The target was a domain of human Neuralized-like protein 4 (NEURL4). Its binding site consisted largely of loops, with contributions from strands and a helical segment, and the starting binder was a helical miniprotein of 82 residues.

Target sequence: TLEFLENHGKNILLSNGNRTATRVASYNQGIVVINQPLVPQLLVQVRIDFLNRQWTSSLVLGVITCAPERLNFPASACALKRAAWLLRGRGVFHNGLKICEKFGPNLDTCPEGTILGLRLDSSGGLHLHVNGVDQGVAVPDVPQPCHALVDLYGQCEQVTIVNP

Starting binder sequence: SPEEIVEEVKKLIEEALELAEKGDKTKAVELLQKALDLVNKLGDTELQKAVDDALKAIDNGSPWLAELILDEALELAEEKSE

The two are predicted to dock like this:
């Protein structure tokens, strides 16, 4: 079953059989990683459960290709300098650099209840899904194996893994 | 002492980044200017540049970018002092 790994950001509390992640302090230190690598048949989905509008930015969603079990996470996902492809706002970032200015919807505006999904296609393309709708290829050729990552940043205080 | 200055710089930066993400640009800039004054006394030119770049990021409405810049810079500064 899909779960968040026990190795996570310092401000995260896992619950609900490690399928729910809550950021319990501050605005950062909220990185979580899905325990199984992405494969073409797997759609990883999380629901935004709680937002706190006092913060200006919201969650980051993406993938990491290094082994996540013993990784030391930075305060925010966008500080990952290696092996990361991330969606923040409308931008796509690779290892700290913006590689696409505008892809899909603005993640900073997704309301509570939004279901965000990640999957690889057969060519290694990373797809974003929003409420069941495929937004297309965000990253055309992601090295495998990779793991889905969520950074409960800023506004985003709780997400839950949901079945497709 | 230099150690006390580094600890004060770290505290100022952390507080400033939280305020910036809450949208309080004025206070965040104020605290980062105080941090920059202290960094100038340390003579750490890489950290000076990072604080200047973070101030620009906050002014442009990108507090998340300021955090990225400063987290990396503080990590490197702590490595140099070891």
């Amino acid at each position: 079953t899909l779960e968040f790994l026990e190795n996570h950001g310092k401000n995260i509390l896992l619950s609900n059989g490690n399928r729910t992640a809550t950021r319990v302090a501050s605005y950062n230190q909220g990185i979580v990683v899905i325990n199984q690598p992405l494969v073409p048949q797997l759609l990883v989905q999380v629901r935004i459960d709680f937002l706190n509008r006092q913060w200006t930015s919201s969650l980051v969603l993406g993938v990491i290709t290094c082994a996540p079990e013993r990784l030391n996470f930075p305060a925010s996902a966008c500080a990952l300098k290696r092996a990361a492809w991330l969606l923040r706002g409308r931008g796509v970032f690779h290892n700290g650099l913006k590689i696409c200015e505008k892809f899909g919807p603005n993640l900073d505006t997704c309301p509570e209840g939004t279901i965000l999904g990640l999957r690889l296609d057969s060519s290694g393309g990373l797809h974003l899904h929003v409420n069941g709708v495929d937004q297309g290829v965000a990253v055309p050729d992601v090295p495998q194996p990779c793991h889905a990552l969520v950074d409960l940043y800023g506004q985003c205080e709780q997400v839950t893994i949901v079945n497709p | 002492s230099p150690e006390e200055i580094v600890e004060e710089v770290k505290k100022l930066i952390e507080e400033a980044l939280e305020l910036a993400e809450k949208g309080d640009k004025t206070k965040a800039v104020e605290l980062l200017q105080k941090a920059l004054d202290l960094v100038n006394k340390l003579g750490d030119t890489e950290l000076q540049k990072a604080v200047d770049d973070a101030l620009k990021a906050i002014d442009n409405g990108s507090p998340w970018l300021a955090e990225l810049i400063l987290d990396e810079a503080l990590e490197l500064a702590e490595e140099k002092s070891e």

Every structure and binding outcome here came from computation, and nothing was measured.

On the target, Y27, W55 and Y153 offered aromatic surfaces around the polar T56 and S57. Elsewhere, nonpolar C78, A79 and F93 accompanied the positively charged K81 and R88.

In the binder's first helix, E18 lay against target Y27 and W55, K22 against W55, and E21 among the aromatic rings by T56. In its fourth helix, W64 met target R88, F93 and Y153, E67 hydrogen-bonded to N28 and Y153, L68 covered C78 and A79, and E72 paired with K81. This design was the first running best. All mutations below belong to the binder.

The E72W mutation hurt predicted binding. In the fourth helix, the glutamate had formed a salt bridge with target K81, which a neutral tryptophan could not supply. Losing that pairing may have mattered, but the variant could not be placed reliably on the target, so its contacts were unknown. The starting design stayed.

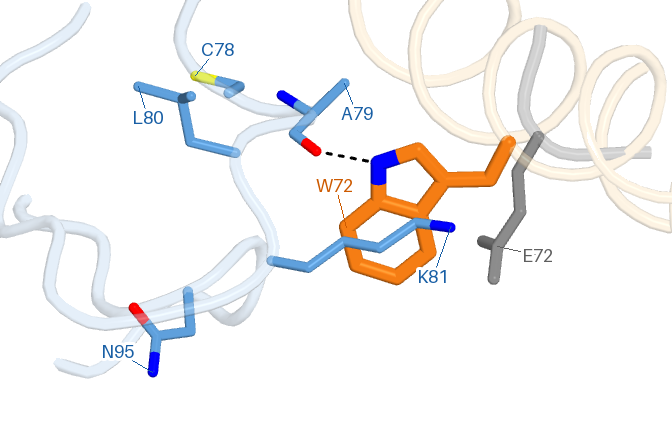
E72W near target K81 and N95, with the old side chain gray, the new one orange and target residues blue. Dashes in these pictures mark polar contacts in a single prediction; some don't hold up in repeat predictions, and the text doesn't count them.

Under E21M + K25L + S62D, predicted binding was far worse. The E21 side chain had hydrogen-bonded to target T56 and S57, whereas binder K25, in the second helix, and S62, in a loop, had no consistent target contact. The model found no trustworthy arrangement for the complex, and this variant alone could not show which mutation was responsible. It was discarded.

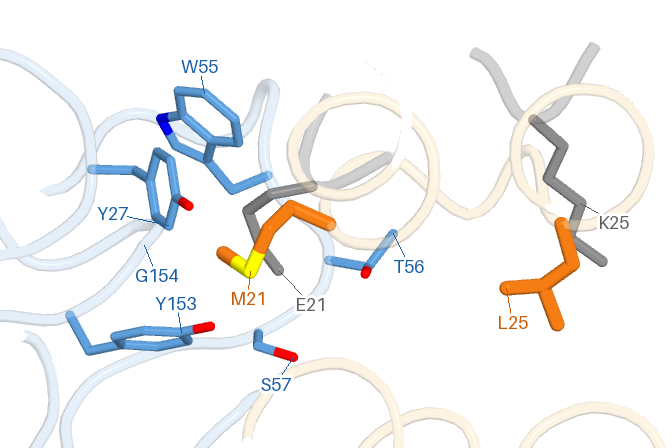
E21M and K25L, shown with target Y27, W55, T56, S57 and Y153.

The V6I + E21M variant was predicted to be a far better binder than the running best. Position 6, in the first helix, stayed out of the interface. M21 gave up the glutamate's side-chain hydrogen bonds, but kept its backbone bonding to target T56 and its packing against Y27, W55 and Y153. Burying a charge is costly, so a flexible, nonpolar methionine probably suited these rings better. Both mutations were carried forward, and E21M alone now looked an unlikely cause of the previous loss.

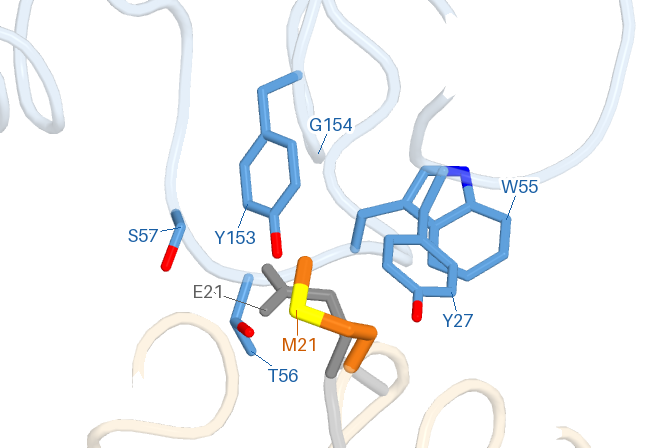
E21M among target Y27, W55, T56 and Y153.

With E67S + E72N, the binder was expected to bind the target worse. In the fourth helix, the shorter S67 still touched target Y27 and hydrogen-bonded to Y153, but lost the bond to N28 and the packing on Y153. Uncharged N72 only grazed target K81, ending the salt bridge. New contacts from binder L17 to target Y27 and from binder E18 to target S26 apparently did not compensate. Neither mutation was kept.

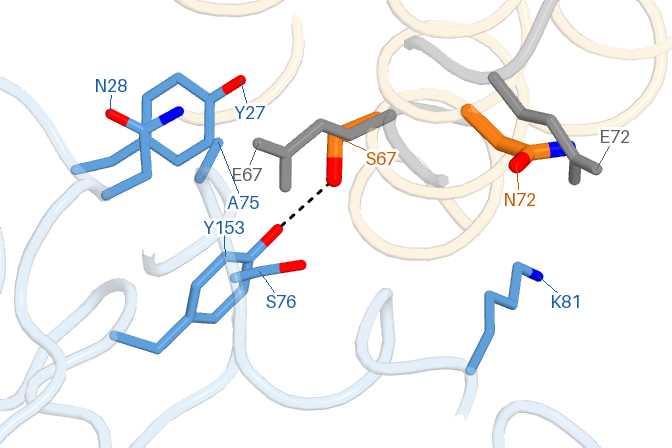
E67S and E72N with target Y27, N28, K81 and Y153.

The E18L + W64D pair hurt modelled binding severely. L18 touched target Y27 and W55, where E18 in the running best touched only W55. D64 formed a salt bridge with target R88 and a hydrogen bond with S57, but lost the tryptophan's packing against R88 and F93. Binder M21 also lost a backbone hydrogen bond to target T56, and binder E75 replaced E72 as the partner of target K81. Removing the large ring was the likelier cause, since polar contacts seldom replace a broad nonpolar surface. The pair was dropped.

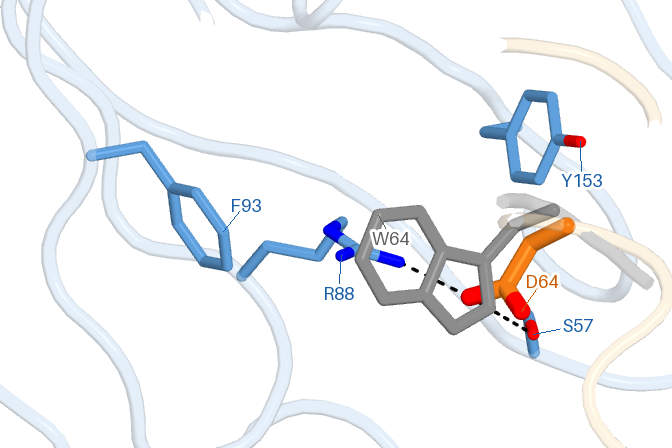
W64D with target S57, R88, F93 and Y153.

Under I6V + E18L + S62D, computed binding was better. Position 6 returned to valine, still away from the target. L18 again spanned target Y27 and W55, and D62 gave the binder's loop a salt bridge to target R88. Binder M21 and P63 gained packing on target T56, and W64 on target V60, while E67 let go of target Y27 and N28, and L68 of target A79. Either the added nonpolar contact or the charge pair could have driven the gain. This became the running best, and its tolerance of L18 strengthened the case against W64D.

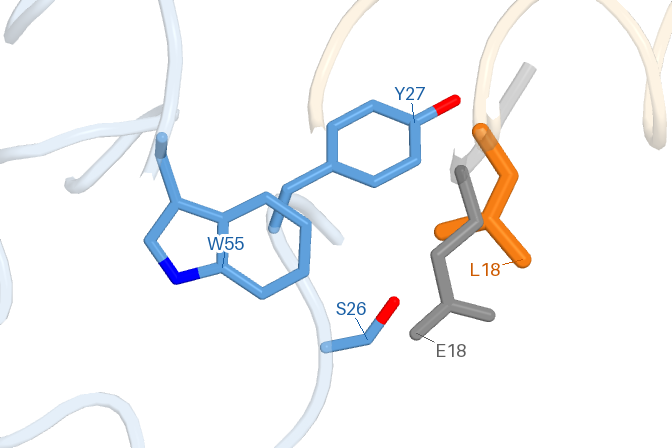
E18L beside target S26, Y27 and W55.

The V9I + L18W variant was about as good a predicted binder as the running best. Position 9, in the first helix, made no lasting target contact with either side chain. W18 kept target Y27 but lost W55, so a bigger side chain did not bring broader contact. Binder E72 added packing on target K81, and the running best stood.

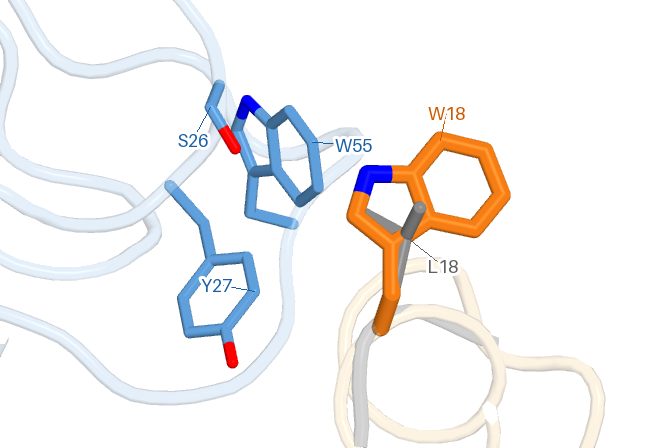
L18W beside target S26, Y27 and W55.

With L18Y + E72W, the binder was expected to bind about equally well. Tyrosine covered target Y27 and W55 as leucine had. W72 rested against target K81 without a salt bridge, while binder E75 took up that pairing, which may have cushioned the exchange. The variant was not adopted.

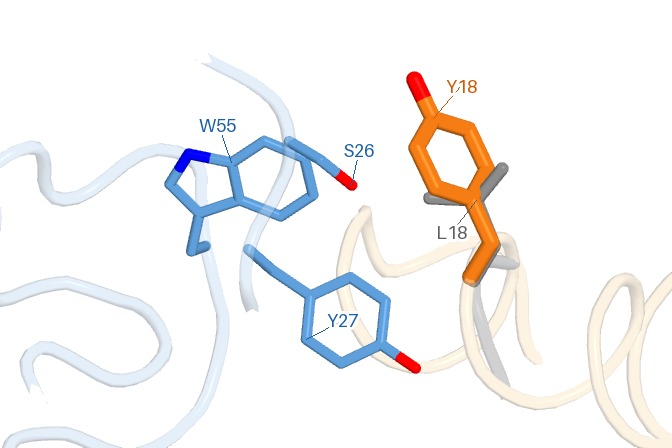
L18Y beside target S26, Y27 and W55.

The L17I + L18E + K25L combination hurt predicted binding greatly. Beforehand, L17 in the first helix had only brushed target Y27, L18 had covered Y27 and W55, and K25 had no regular partner on the target. No dependable complex emerged, so new contacts could not explain the loss. K25L had now appeared in two such failures, making it a suspect, though it had not been tested alone. The running best remained.

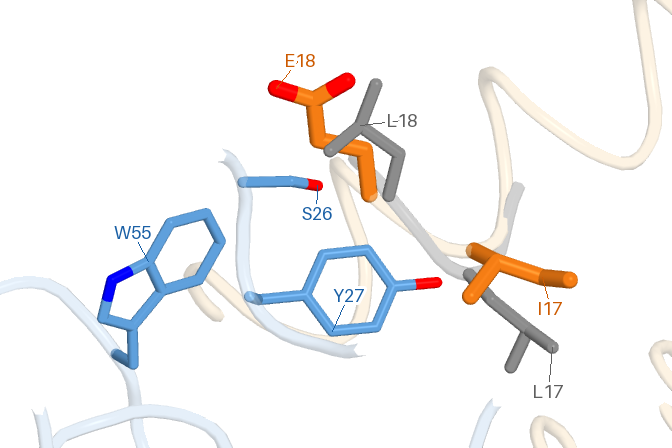
L18E and L17I with target S26, Y27 and W55.

Under L17I + L18W + N60K + L65M, modelled binding was essentially unaffected. I17 settled against target Y27, and M65, in the fourth helix, against target F93, both firmer contacts than the leucines had made. However, W18 lost target W55, and binder E72 lost its salt bridge to target K81. K60, in the third helix, stayed outside the interface. Gains and losses may have cancelled, and nothing was carried forward.

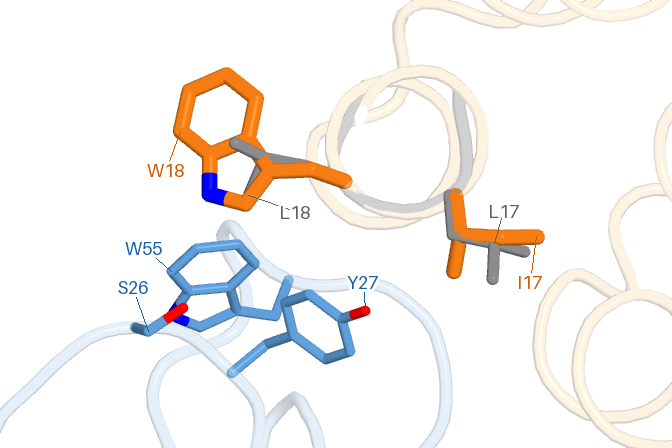
L18W and L17I with target S26, Y27 and W55.

The N60K + L65Y + E72W variant was predicted to be roughly as good a binder as the running best. K60 again found no steady partner. Y65 reached target F93 and K98, and W72 leaned on target K81 while binder E75 supplied the salt bridge. Extra contact at position 65 had again brought no evident benefit, and these mutations were set aside.

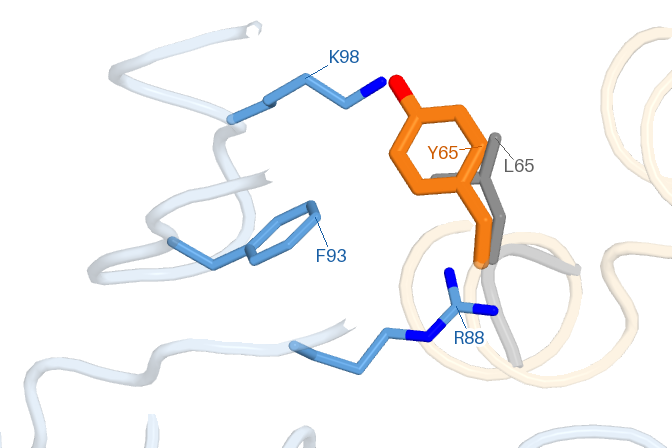
L65Y with target R88, F93 and K98.

With L18Y + L47F + E72W, the binder was expected to bind slightly better. Y18 preserved the contacts with target Y27 and W55. W72 traded the salt bridge for packing on target K81 and G96 and a hydrogen bond to the G96 backbone. Only L47F, in the third helix, distinguished this variant from the neutral L18Y + E72W, yet neither residue at 47 steadily touched the target. Phenylalanine may have adjusted the packing of the binder's helices, but the effect was small and its mechanism uncertain. All three mutations entered the running best.

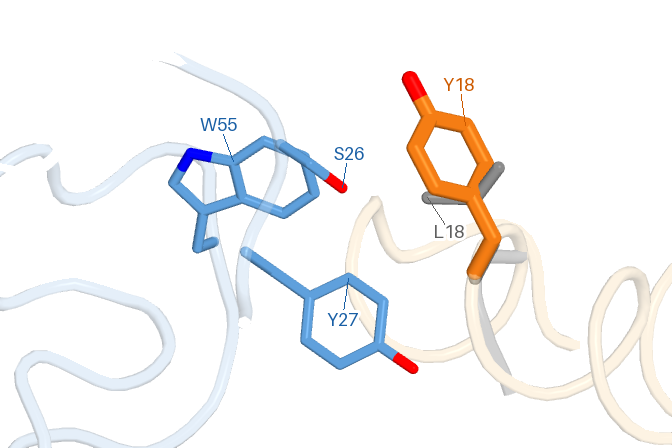
L18Y near target S26, Y27 and W55.

The L17I + Y18E + W72L combination was about neutral for predicted binding. I17 pressed against target Y27, while E18 kept Y27 and lost W55. L72 retained packing on target K81 and G96 without the hydrogen bond. Binder M21, W64 and E75 gained contact with target S57, L86 and K81, respectively, though M21 lost a backbone hydrogen bond to T56. The variant was not kept, but its tolerance of I17 with E18 pointed further toward K25L as the earlier culprit.

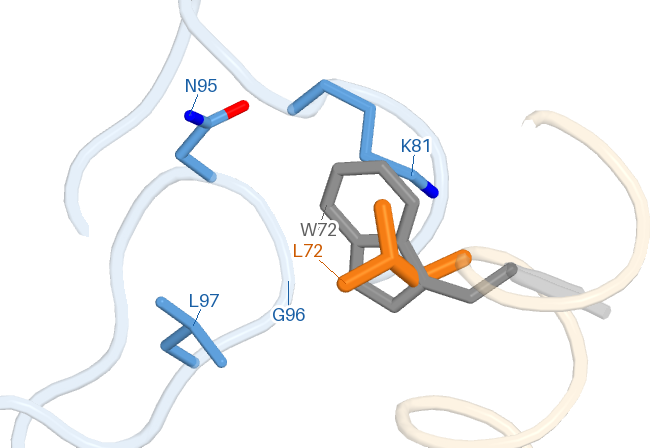
W72L with target K81, N95, G96 and L97.

Under A20S, computed binding was about unchanged. The alanine, in the first helix, had scarcely reached target T56, whereas the serine hydrogen-bonded to it through its backbone. Binder W64 gained contact with target L86, and W72 lost its bond to target G96. The exchange gave no clear advantage, so alanine stayed.

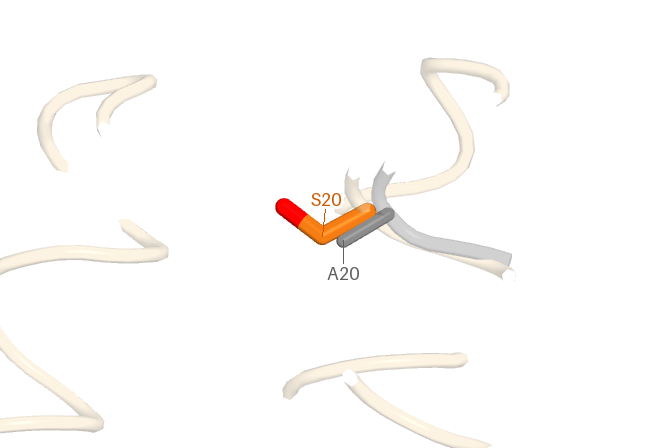
A20S, with no target residue near enough to be drawn.

The best design overall came from the L18Y + L47F + E72W variant. Relative to the start it carried E18Y + E21M + L47F + S62D + E72W, and it was predicted to bind far better, with a confidently modelled interface.

Final binder sequence: SPEEIVEEVKKLIEEALYLAMKGDKTKAVELLQKALDLVNKLGDTEFQKAVDDALKAIDNGDPWLAELILDWALELAEEKSE

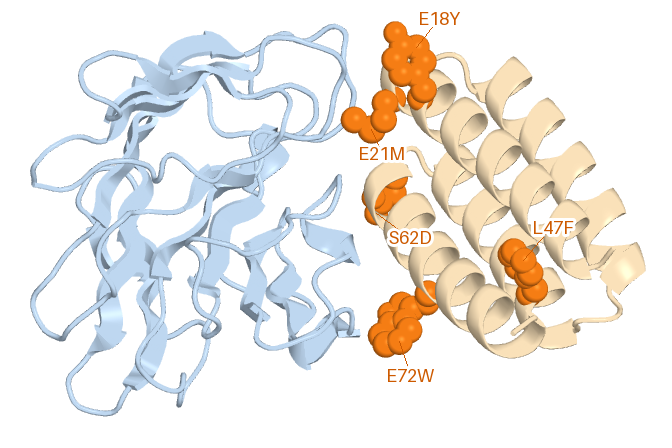
The whole final complex, with the target pale blue, the binder pale orange and side chains that differ from the start as orange spheres.

Taken together, the predictions favored a binder with two nonpolar anchors. One was methionine at 21, lying among target Y27, W55 and Y153 with its backbone bonded to T56. The other was tryptophan at 64, spread across target V60, C78, R88, F93 and Y153, with binder L68 packing nearby. Acidic side chains complemented them in the best design: binder D62 paired with target R88, D71 paired with target K81, and E67 hydrogen-bonded to target S76 and Y153.

The predictions were more permissive at binder position 18, where leucine or tyrosine covered both target Y27 and W55 but other residues were tolerated. Position 72 accepted glutamate, and in later designs tryptophan or leucine, although tryptophan had hurt in the starting design. The predictions argued against replacing W64 with a small charged residue, against E67S + E72N, and against K25L, with the caution that each of those lessons came from variants carrying several mutations.